# Design review: a nanobody against a bacterial cupin domain

The surface under review is a patch of beta strands and adjoining loops on a bacterial Cupin type-2 domain-containing protein. It mixes aromatic and aliphatic side chains with polar and charged ones, and the binder covering it is a 119-residue nanobody.

Target sequence: MKDNIFSNTPSLITGEIFSELLKCRNVVIQKIVSSDKPDHIIYNQPQDEWVILLQGKATLQLENNIINLTSGDYLFIPANTCHQVTKTSTNPYCIWLAVHINPED

Starting nanobody: QVQLQESGGGLVQAGGSLRLSCAASGYTVSTQQNAWYRQAPGKEREFVAAIYTDGSTNYADSVKGRFTISRDNAKNTVYLQMNSLKPEDTAVYYCAAYLQEDGRRKKYWGQGTQVTVSS

Structure prediction before any mutation:
Amino acid sequence: MKDNIFSNTPSLITGEIFSELLKCRNVVIQKIVSSDKPDHIIYNQPQDEWVILLQGKATLQLENNIINLTSGDYLFIPANTCHQVTKTSTNPYCIWLAVHINPED
Amino acid sequence: QVQLQESGGGLVQAGGSLRLSCAASGYTVSTQQNAWYRQAPGKEREFVAAIYTDGSTNYADSVKGRFTISRDNAKNTVYLQMNSLKPEDTAVYYCAAYLQEDGRRKKYWGQGTQVTVSS
């Protein structure tokens, strides 16, 4: 069924909101809406992740690397790689699409 | 269902110590990221400390060297040892858990425990 990732975006004061768009086999796709006050979460997950910033500007730390992102930028984050979103914009706030690929045994 | 219950808050003199506990149910603390946040009156909730699945830790600059996050896997409990307490540490302290199963990111919060540091 057709939908639009920019529609019905909730407002938030701090942190992030995660919404599942698809679960298919070993793949999960989530919409992420960021406030301008990201949680201090360091992700280190067993899934491979492909993520695109669809709206806004952000800074991501990938292990020891600082990566600045603008709308349309994407990257691949291998499994078991520490990463953290350290800065996110207002006006517009950040909207991301993240694809998590669970390991197959 | 994930639940987090904080305890160990109270009134303490400046320079004193407290140990906060966060009893977890519905998940295993050693397999997920756990954290402590705090919120002082009239301020936004702020990060204090985190412990990750590999046992590594991260601290806010304001508490580094004074606070220690740890966990006891047998009791499924996360701790925050707070030493050399200052009046600025006065806040409600919240335990948080960040679950990441099957590619789904979820956040859970406890109800909070009050810490008051008198001068």
């Amino acid at each position: 069924m057709k939908d639009n990732i920019f529609s019905n975006t909730p407002s938030l004061i701090t942190g992030e909101i995660f919404s599942e768009l698809l679960k298919c086999r070993n793949v999960v796709i989530q919409k992420i809406v960021s406030s301008d006050k990201p949680d201090h979460i360091i992700y280190n997950q067993p899934q491979d992740e492909w993520v695109i910033l669809l709206q806004g500007k952000a800074t991501l730390q990938l292990e020891n690397n600082i990566i600045n992102l603008t709308s349309g930028d994407y990257l691949f984050i291998p499994a078991n790689t520490c990463h953290q979103v350290t800065k996110t914009s207002t006006n517009p706030y950040c909207i991301w699409l993240a694809v998590h690929i669970n390991p197959e045994d | 269902q994930v639940q987090l219950q904080e305890s160990g808050g109270g009134l303490v003199q400046a320079g004193g110590s407290l140990r906060l506990s966060c009893a977890a149910s519905g998940y295993t603390v050693s397999t997920q990221q756990n954290a402590w946040y705090r919120q002082a009156p009239g301020k936004e909730r702020e990060f204090v400390a985190a412990i990750y699945t590999d046992g590594s830790t991260n601290y806010a600059d304001s508490v580094k060297g004074r606070f220690t996050i740890s966990r006891d896997n047998a009791k499924n409990t996360v701790y925050l040892q707070m030493n050399s307490l200052k009046p600025e540490d006065t806040a409600v302290y919240y335990c948080a858990a960040y679950l990441q199963e099957d590619g789904r990111r979820k956040k859970y919060w406890g109800q909070g425990t009050q810490v008051t540091v008198s001068s």

Every structure and outcome here is a computed view of the interface, with no laboratory measurement behind it. Numbering runs sequentially along each chain and follows no antibody scheme.

At the start, the nanobody's CDR3 loop meets target residues including Phe18, Glu20, Ile41, Tyr43 and Glu49, while its framework and CDR2 lie against the target loop bearing Lys37, His40 and Ile42. Each candidate makes one replacement in the incumbent, the best nanobody so far.

## Tyrosine 98 to arginine

The arginine variant shows far poorer predicted binding than the starting design. Tyr98, in CDR3, rests against target Ile41. A charge probably suits that hydrophobic neighbor badly, but the candidate has no reliable pose to confirm this.

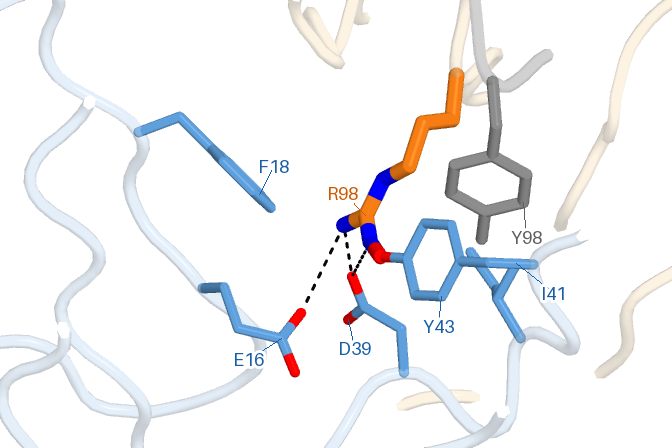
Tyrosine 98 to arginine, with the old side chain gray, the new one orange, and target residues including Asp39, Ile41 and Tyr43 blue. Dashes in these pictures mark polar contacts in a single prediction; the text goes by what most predictions agree on, which may be fewer bonds.

## Tyrosine 98 to phenylalanine

With phenylalanine here, predicted binding comes out stronger, and this candidate becomes the incumbent. The ring keeps target Ile41 and adds packing against Asp39. Binder Tyr37 and Tyr52 gain hydrogen bonds to the target backbone at Asp39 and Ile42, respectively, though binder Lys107 loses its salt bridge to target Glu16. Removing the hydroxyl may let the target loop settle more snugly.

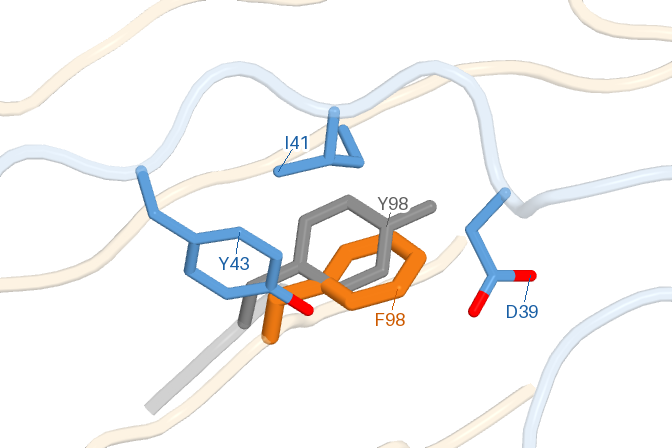
Tyrosine 98 to phenylalanine, beside target Asp39, Ile41 and Tyr43.

## Aspartate 102 to serine

Modeling suggests that serine at this CDR3 position loosens binding. Asp102 hydrogen-bonds to target Asn102 through its backbone, which serine could also do. With no dependable pose for the candidate, the loss is unexplained.

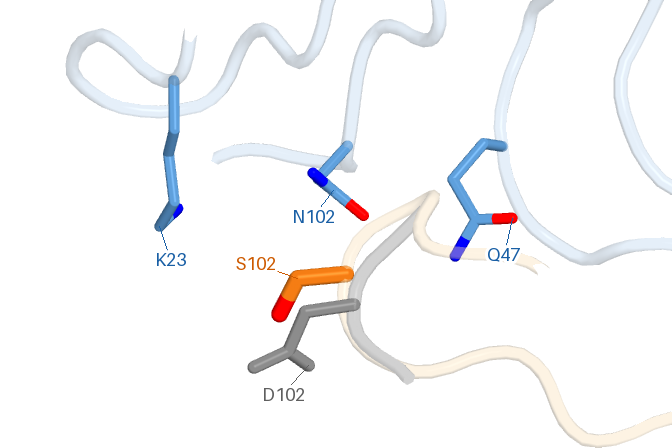
Aspartate 102 to serine, near target Lys23, Gln47 and Asn102.

## Arginine 105 to tyrosine

The tyrosine variant shows poorer computed binding. Arg105, in CDR3, lies against target Phe18 and Tyr43, hydrogen-bonds to Gln45 and His83, and forms a salt bridge with Glu49. Tyrosine keeps these partners and adds target Ile32 and His100, but the salt bridge gives way to a hydrogen bond. Extra contact apparently cannot make up for arginine's charged tip.

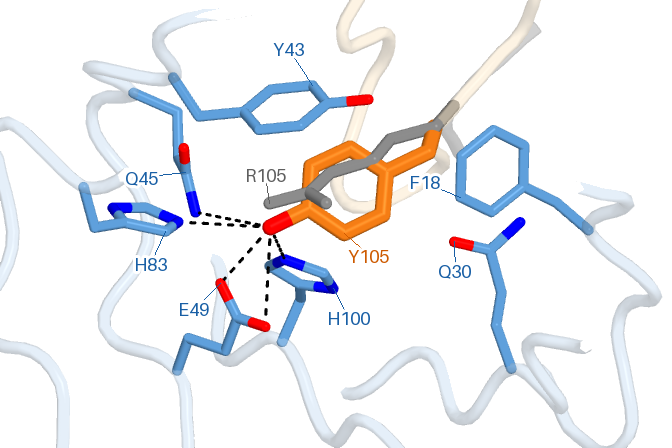
Arginine 105 to tyrosine, among target Phe18, Tyr43, Glu49 and His83.

## Lysine 107 to isoleucine

With isoleucine here, predicted binding is weaker than the incumbent's. Lys107, in CDR3, pairs with target Asp39, hydrogen-bonds to the backbone of Glu16 and touches Phe18. Isoleucine can make neither polar interaction, a likely cause, although the candidate cannot be placed with confidence.

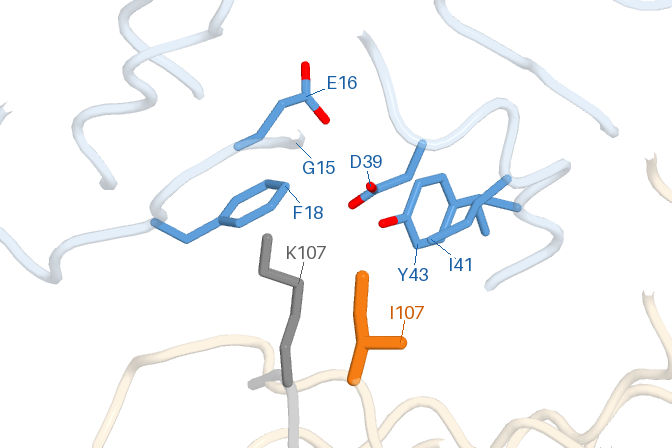
Lysine 107 to isoleucine, near target Glu16, Phe18 and Asp39.

## Tyrosine 52 to asparagine

The modeled complex suggests that asparagine at this CDR2 position loosens binding. Tyr52 both leans on target Ile42 and hydrogen-bonds to its backbone. Asparagine only grazes that residue and seems too short for either job.

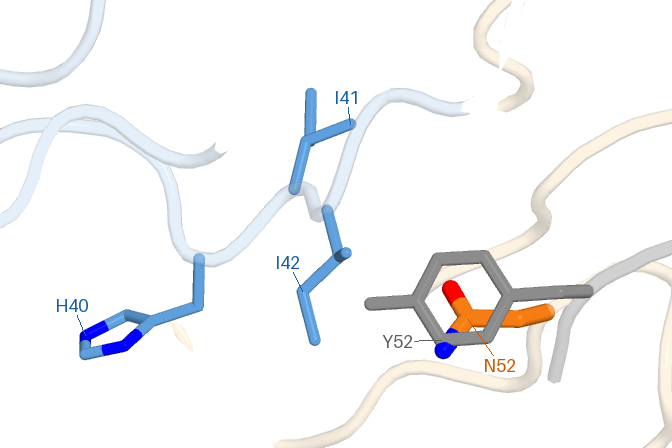
Tyrosine 52 to asparagine, beside target His40, Ile41 and Ile42.

## Lysine 106 to serine

The serine variant shows better predicted binding and becomes the incumbent, carrying Phe98 with it. Lys106, in CDR3, has no stable target contact, and serine merely brushes target Phe18. The contacts do not explain the gain, which may come from an effect on the shape of CDR3.

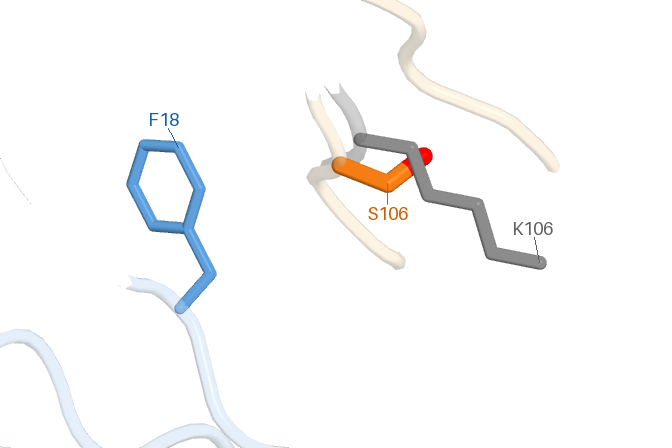
Lysine 106 to serine, near target Phe18.

## Serine 106 to glycine

With glycine here, computed binding comes out far weaker than the incumbent's. Serine's faint contact with target Phe18 seems too small to account for this, and no trustworthy pose emerges. Glycine may make the backbone too flexible between binder Arg105 and Lys107.

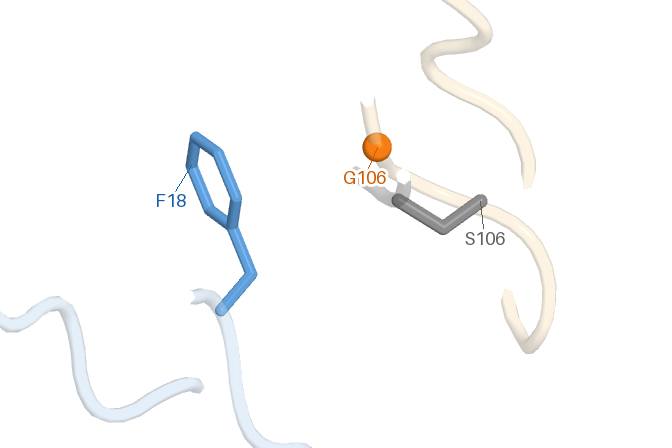
Serine 106 to glycine, with target Phe18 alongside.

## Arginine 105 to glycine

The modeled complex suggests that glycine at this position loosens binding. Arginine's polar network with target Gln45, Glu49 and His83 disappears, leaving a glancing contact with Phe18. The nanobody also shifts its pose, consistent with the loss of an anchor.

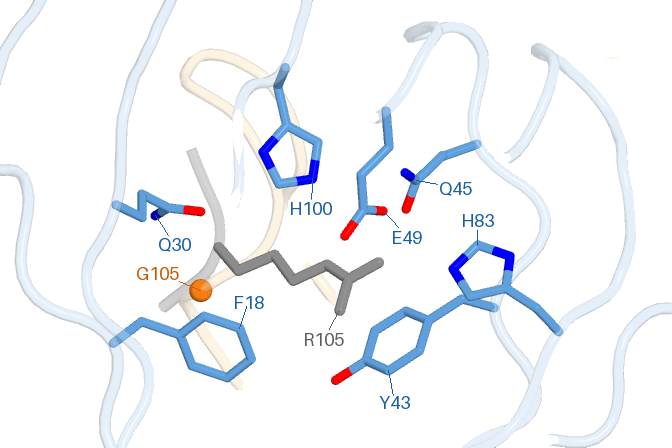
Arginine 105 to glycine, among target Phe18, Gln45, Glu49 and His83.

## Phenylalanine 98 to methionine

The methionine variant shows far poorer predicted binding. It keeps target Ile41 but trades Asp39 for Tyr43, and binder Tyr37 loses its hydrogen bond to the target's Asp39 backbone. A flexible chain may support this loop less well than a flat ring.

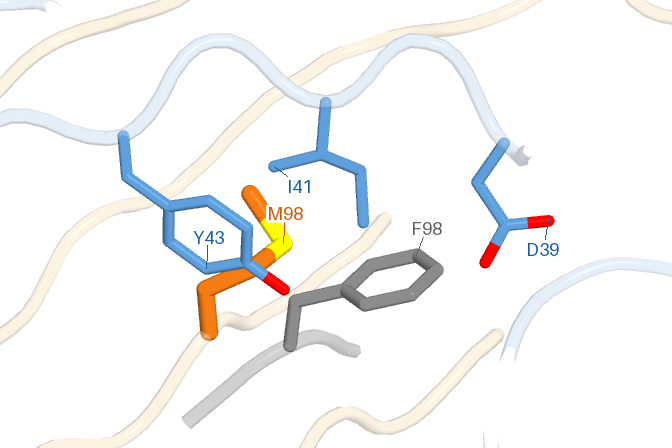
Phenylalanine 98 to methionine, beside target Asp39, Ile41 and Tyr43.

## Phenylalanine 98 to valine

With valine here, modeled binding comes out weaker than the incumbent's. Valine also contacts target Ile41 and Tyr43 while missing Asp39, and binder Phe47 and Tyr52 lose their packing on the same loop. Hydrophobicity alone appears insufficient, though the contacts do not show why methionine costs more.

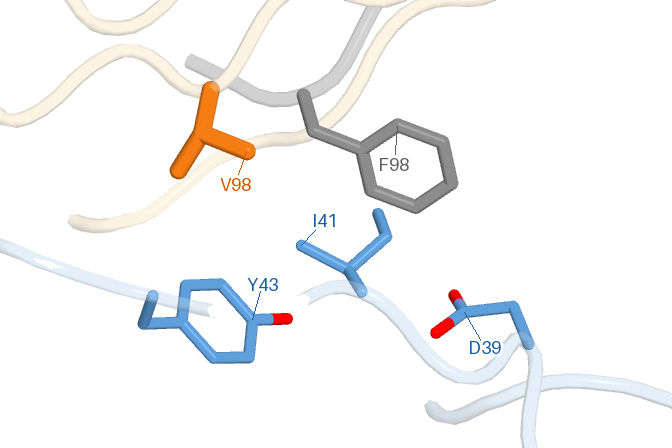
Phenylalanine 98 to valine, beside target Asp39, Ile41 and Tyr43.

## Tyrosine 52 to phenylalanine

The modeled complex points to looser binding with phenylalanine here. The ring still meets target Ile42 and reaches Asn44 and Cys82, but the hydrogen bond to the Ile42 backbone is gone. The hydroxyl seems worth more than the added packing.

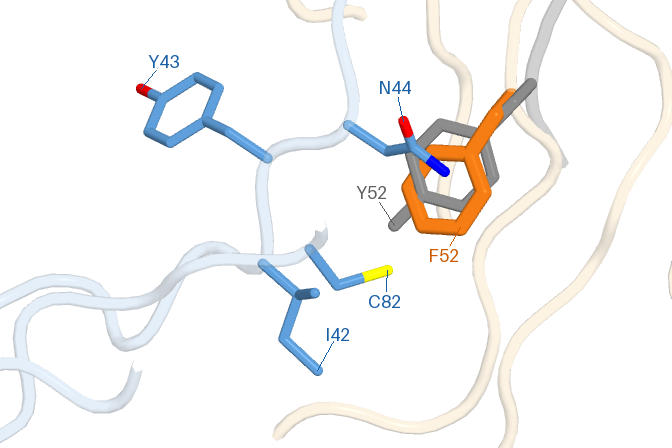
Tyrosine 52 to phenylalanine, with the old binder laid onto the new pose, near target Ile42, Asn44 and Cys82.

## Arginine 105 to lysine

The lysine variant shows far poorer computed binding. It preserves arginine's packing, the salt bridge to target Glu49 and the hydrogen bond to Gln45, but loses the bond to His83. Charge alone apparently cannot replace the broad, flat guanidinium group. The contacts leave unclear why lysine costs more than glycine.

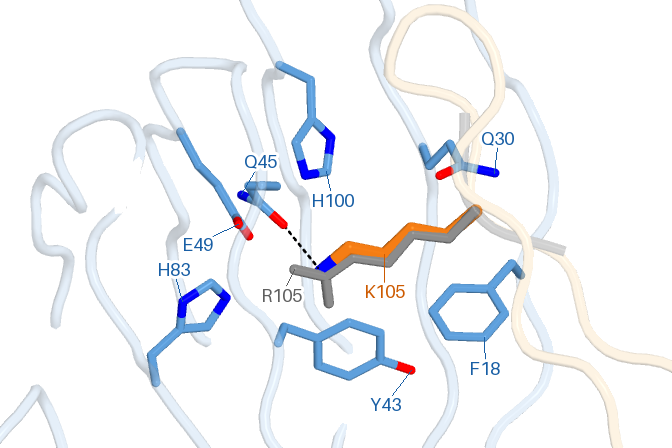
Arginine 105 to lysine, among target Gln45, Glu49 and His83.

## Alanine 35 to glycine

With glycine at this CDR1 position, predicted binding is weaker. Alanine's light touch on target Ile41 vanishes, and contacts along that loop rearrange, with binder Phe47 moving from target His40 to Ile42. The methyl group may help hold neighboring binder residues in place.

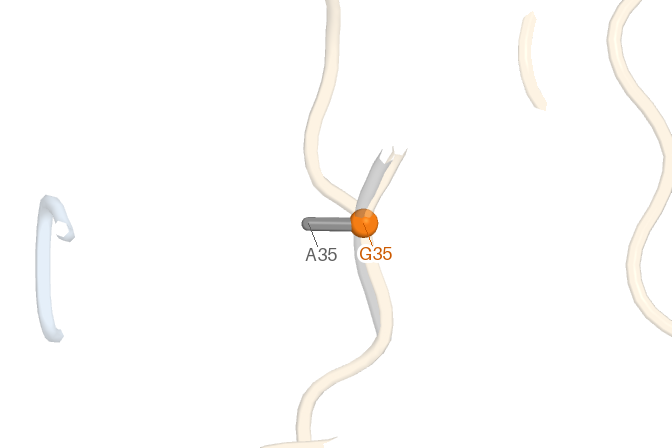
Alanine 35 to glycine, with the old binder laid onto the new pose and no target residue close enough to draw.

## Glutamine 33 to tyrosine

The modeled complex suggests that tyrosine at this CDR1 position tightens binding, and it joins Phe98 and Ser106 in the incumbent. Glutamine only skims target Ile41, Ile42 and Tyr43. Tyrosine packs against Ile41 and Tyr43 and hydrogen-bonds to the target backbone at Asn44. A ring with a polar tip plausibly suits a loop offering both hydrophobic side chains and exposed backbone.

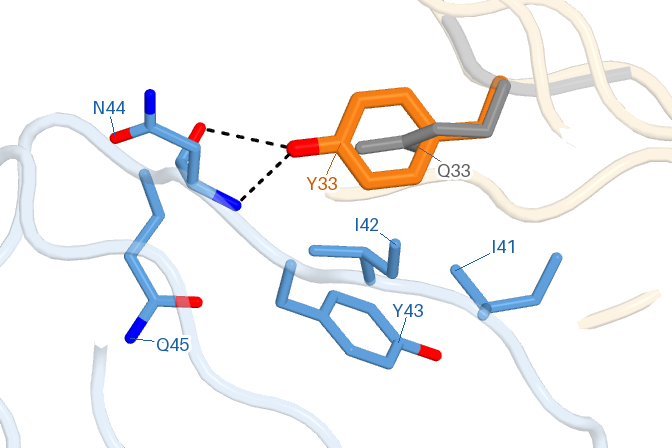
Glutamine 33 to tyrosine, beside target Ile41, Tyr43 and Asn44.

## Serine 106 to tryptophan

The tryptophan variant shows poorer predicted binding. The large ring gives up serine's slight contact with target Phe18 and finds no lasting partner, while binder Arg105 loses its packing on target His100. Bulk here may disturb how CDR3 sits.

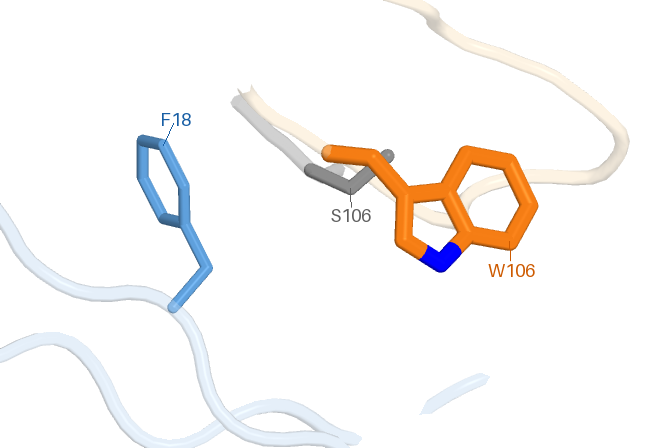
Serine 106 to tryptophan, near target Phe18.

## Tyrosine 52 to leucine

With leucine here, computed binding comes out far weaker than the incumbent's. Leucine rests on target Ile42 but cannot supply the hydrogen bond to its backbone. Binder Tyr33 also exchanges target Tyr43 and Asn44 for His40 and Ile42, so the penalty may reflect a changed fit along the whole loop.

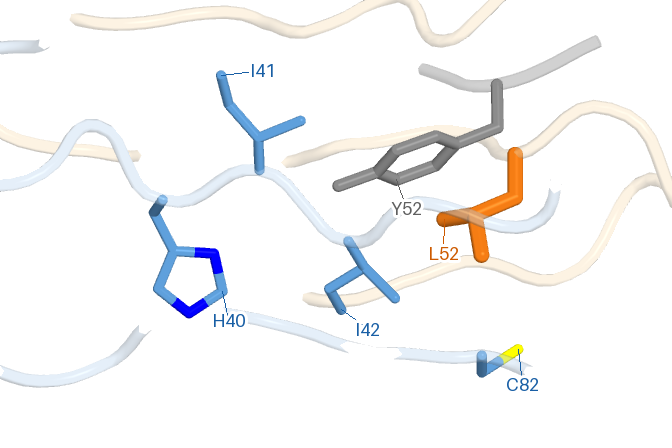
Tyrosine 52 to leucine, beside target His40, Ile41 and Ile42.

## Arginine 104 to glutamate

The modeled complex suggests that this CDR3 charge reversal leaves binding about the same, so the incumbent stays. Arginine forms a salt bridge with target Glu20. Glutamate sits near that like charge, but pairs with target Lys23 and contacts Val28. The gains and losses probably cancel.

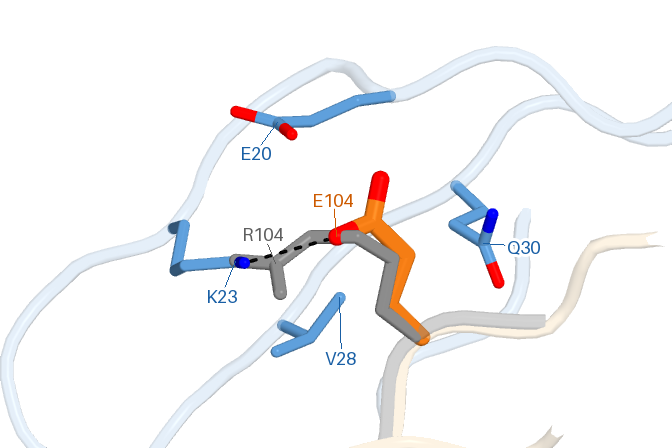
Arginine 104 to glutamate, near target Glu20, Lys23 and Val28.

## Arginine 105 to phenylalanine

The phenylalanine variant shows far poorer predicted binding. It retains packing on target Phe18, Tyr43 and His100, but forfeits the polar bonds to Gln45, Glu49 and His83. Leaving those groups unpartnered beside a nonpolar ring could explain why it costs more than tyrosine does.

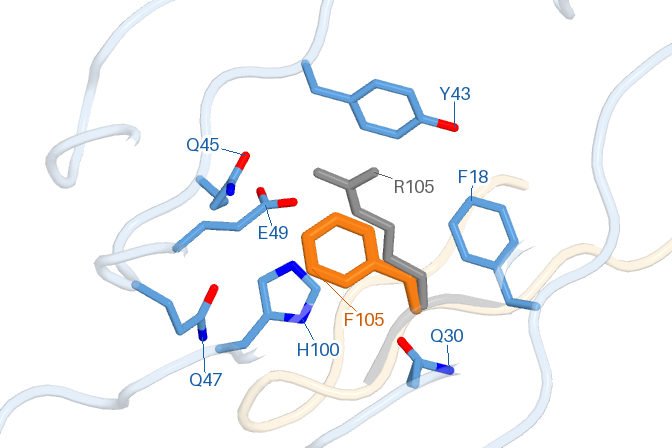
Arginine 105 to phenylalanine, among target Phe18, Tyr43, Gln45 and Glu49.

## The resulting design

The best design overall combines glutamine 33 to tyrosine, tyrosine 98 to phenylalanine and lysine 106 to serine. Its predicted binding is far better than the starting nanobody's, and its interface is modeled with moderate confidence.

Final nanobody: QVQLQESGGGLVQAGGSLRLSCAASGYTVSTQYNAWYRQAPGKEREFVAAIYTDGSTNYADSVKGRFTISRDNAKNTVYLQMNSLKPEDTAVYYCAAFLQEDGRRSKYWGQGTQVTVSS

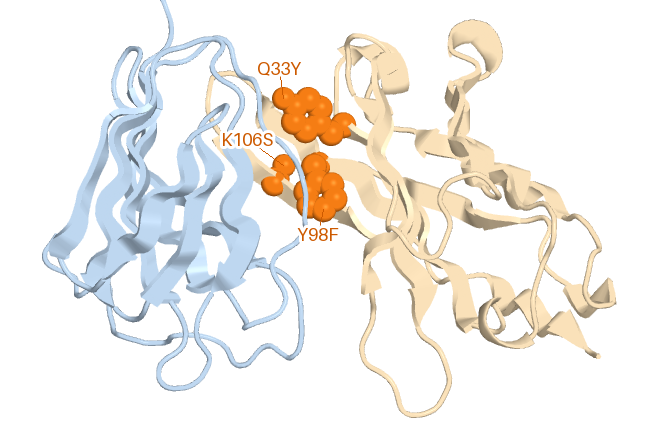
The final complex, with the target pale blue, the binder pale orange and side chains that differ from the start as orange spheres.

## What this target wants from a binder

The predictions favor arginine at binder position 105, where it combines packing on target Phe18, Tyr43 and His100 with polar bonds to Gln45, Glu49 and His83. Lysine, glycine, tyrosine and phenylalanine all fall short. Nearby, binder Lys107 is preferred to isoleucine, probably because it can pair with target Asp39 and bond to the backbone of Glu16.

Along the target loop from Asp39 to Asn44, the predictions favor aromatic binder residues: tyrosines at 33 and 52, which both pack and hydrogen-bond to the backbone, and phenylalanine at 98. Every nonaromatic replacement tried at 52 or 98 weakens modeled binding.

Binder positions with little side-chain contact matter too. Serine is favored at 106 over lysine, tryptophan and glycine, and Ala35 and Asp102 are best retained. Position 104 accepts arginine or glutamate, apparently because the target offers a partner for either charge. Overall, the predictions argue against glycine at 35, 105 or 106, and against seemingly conservative replacements that give up a hydrogen bond at 52 or 105.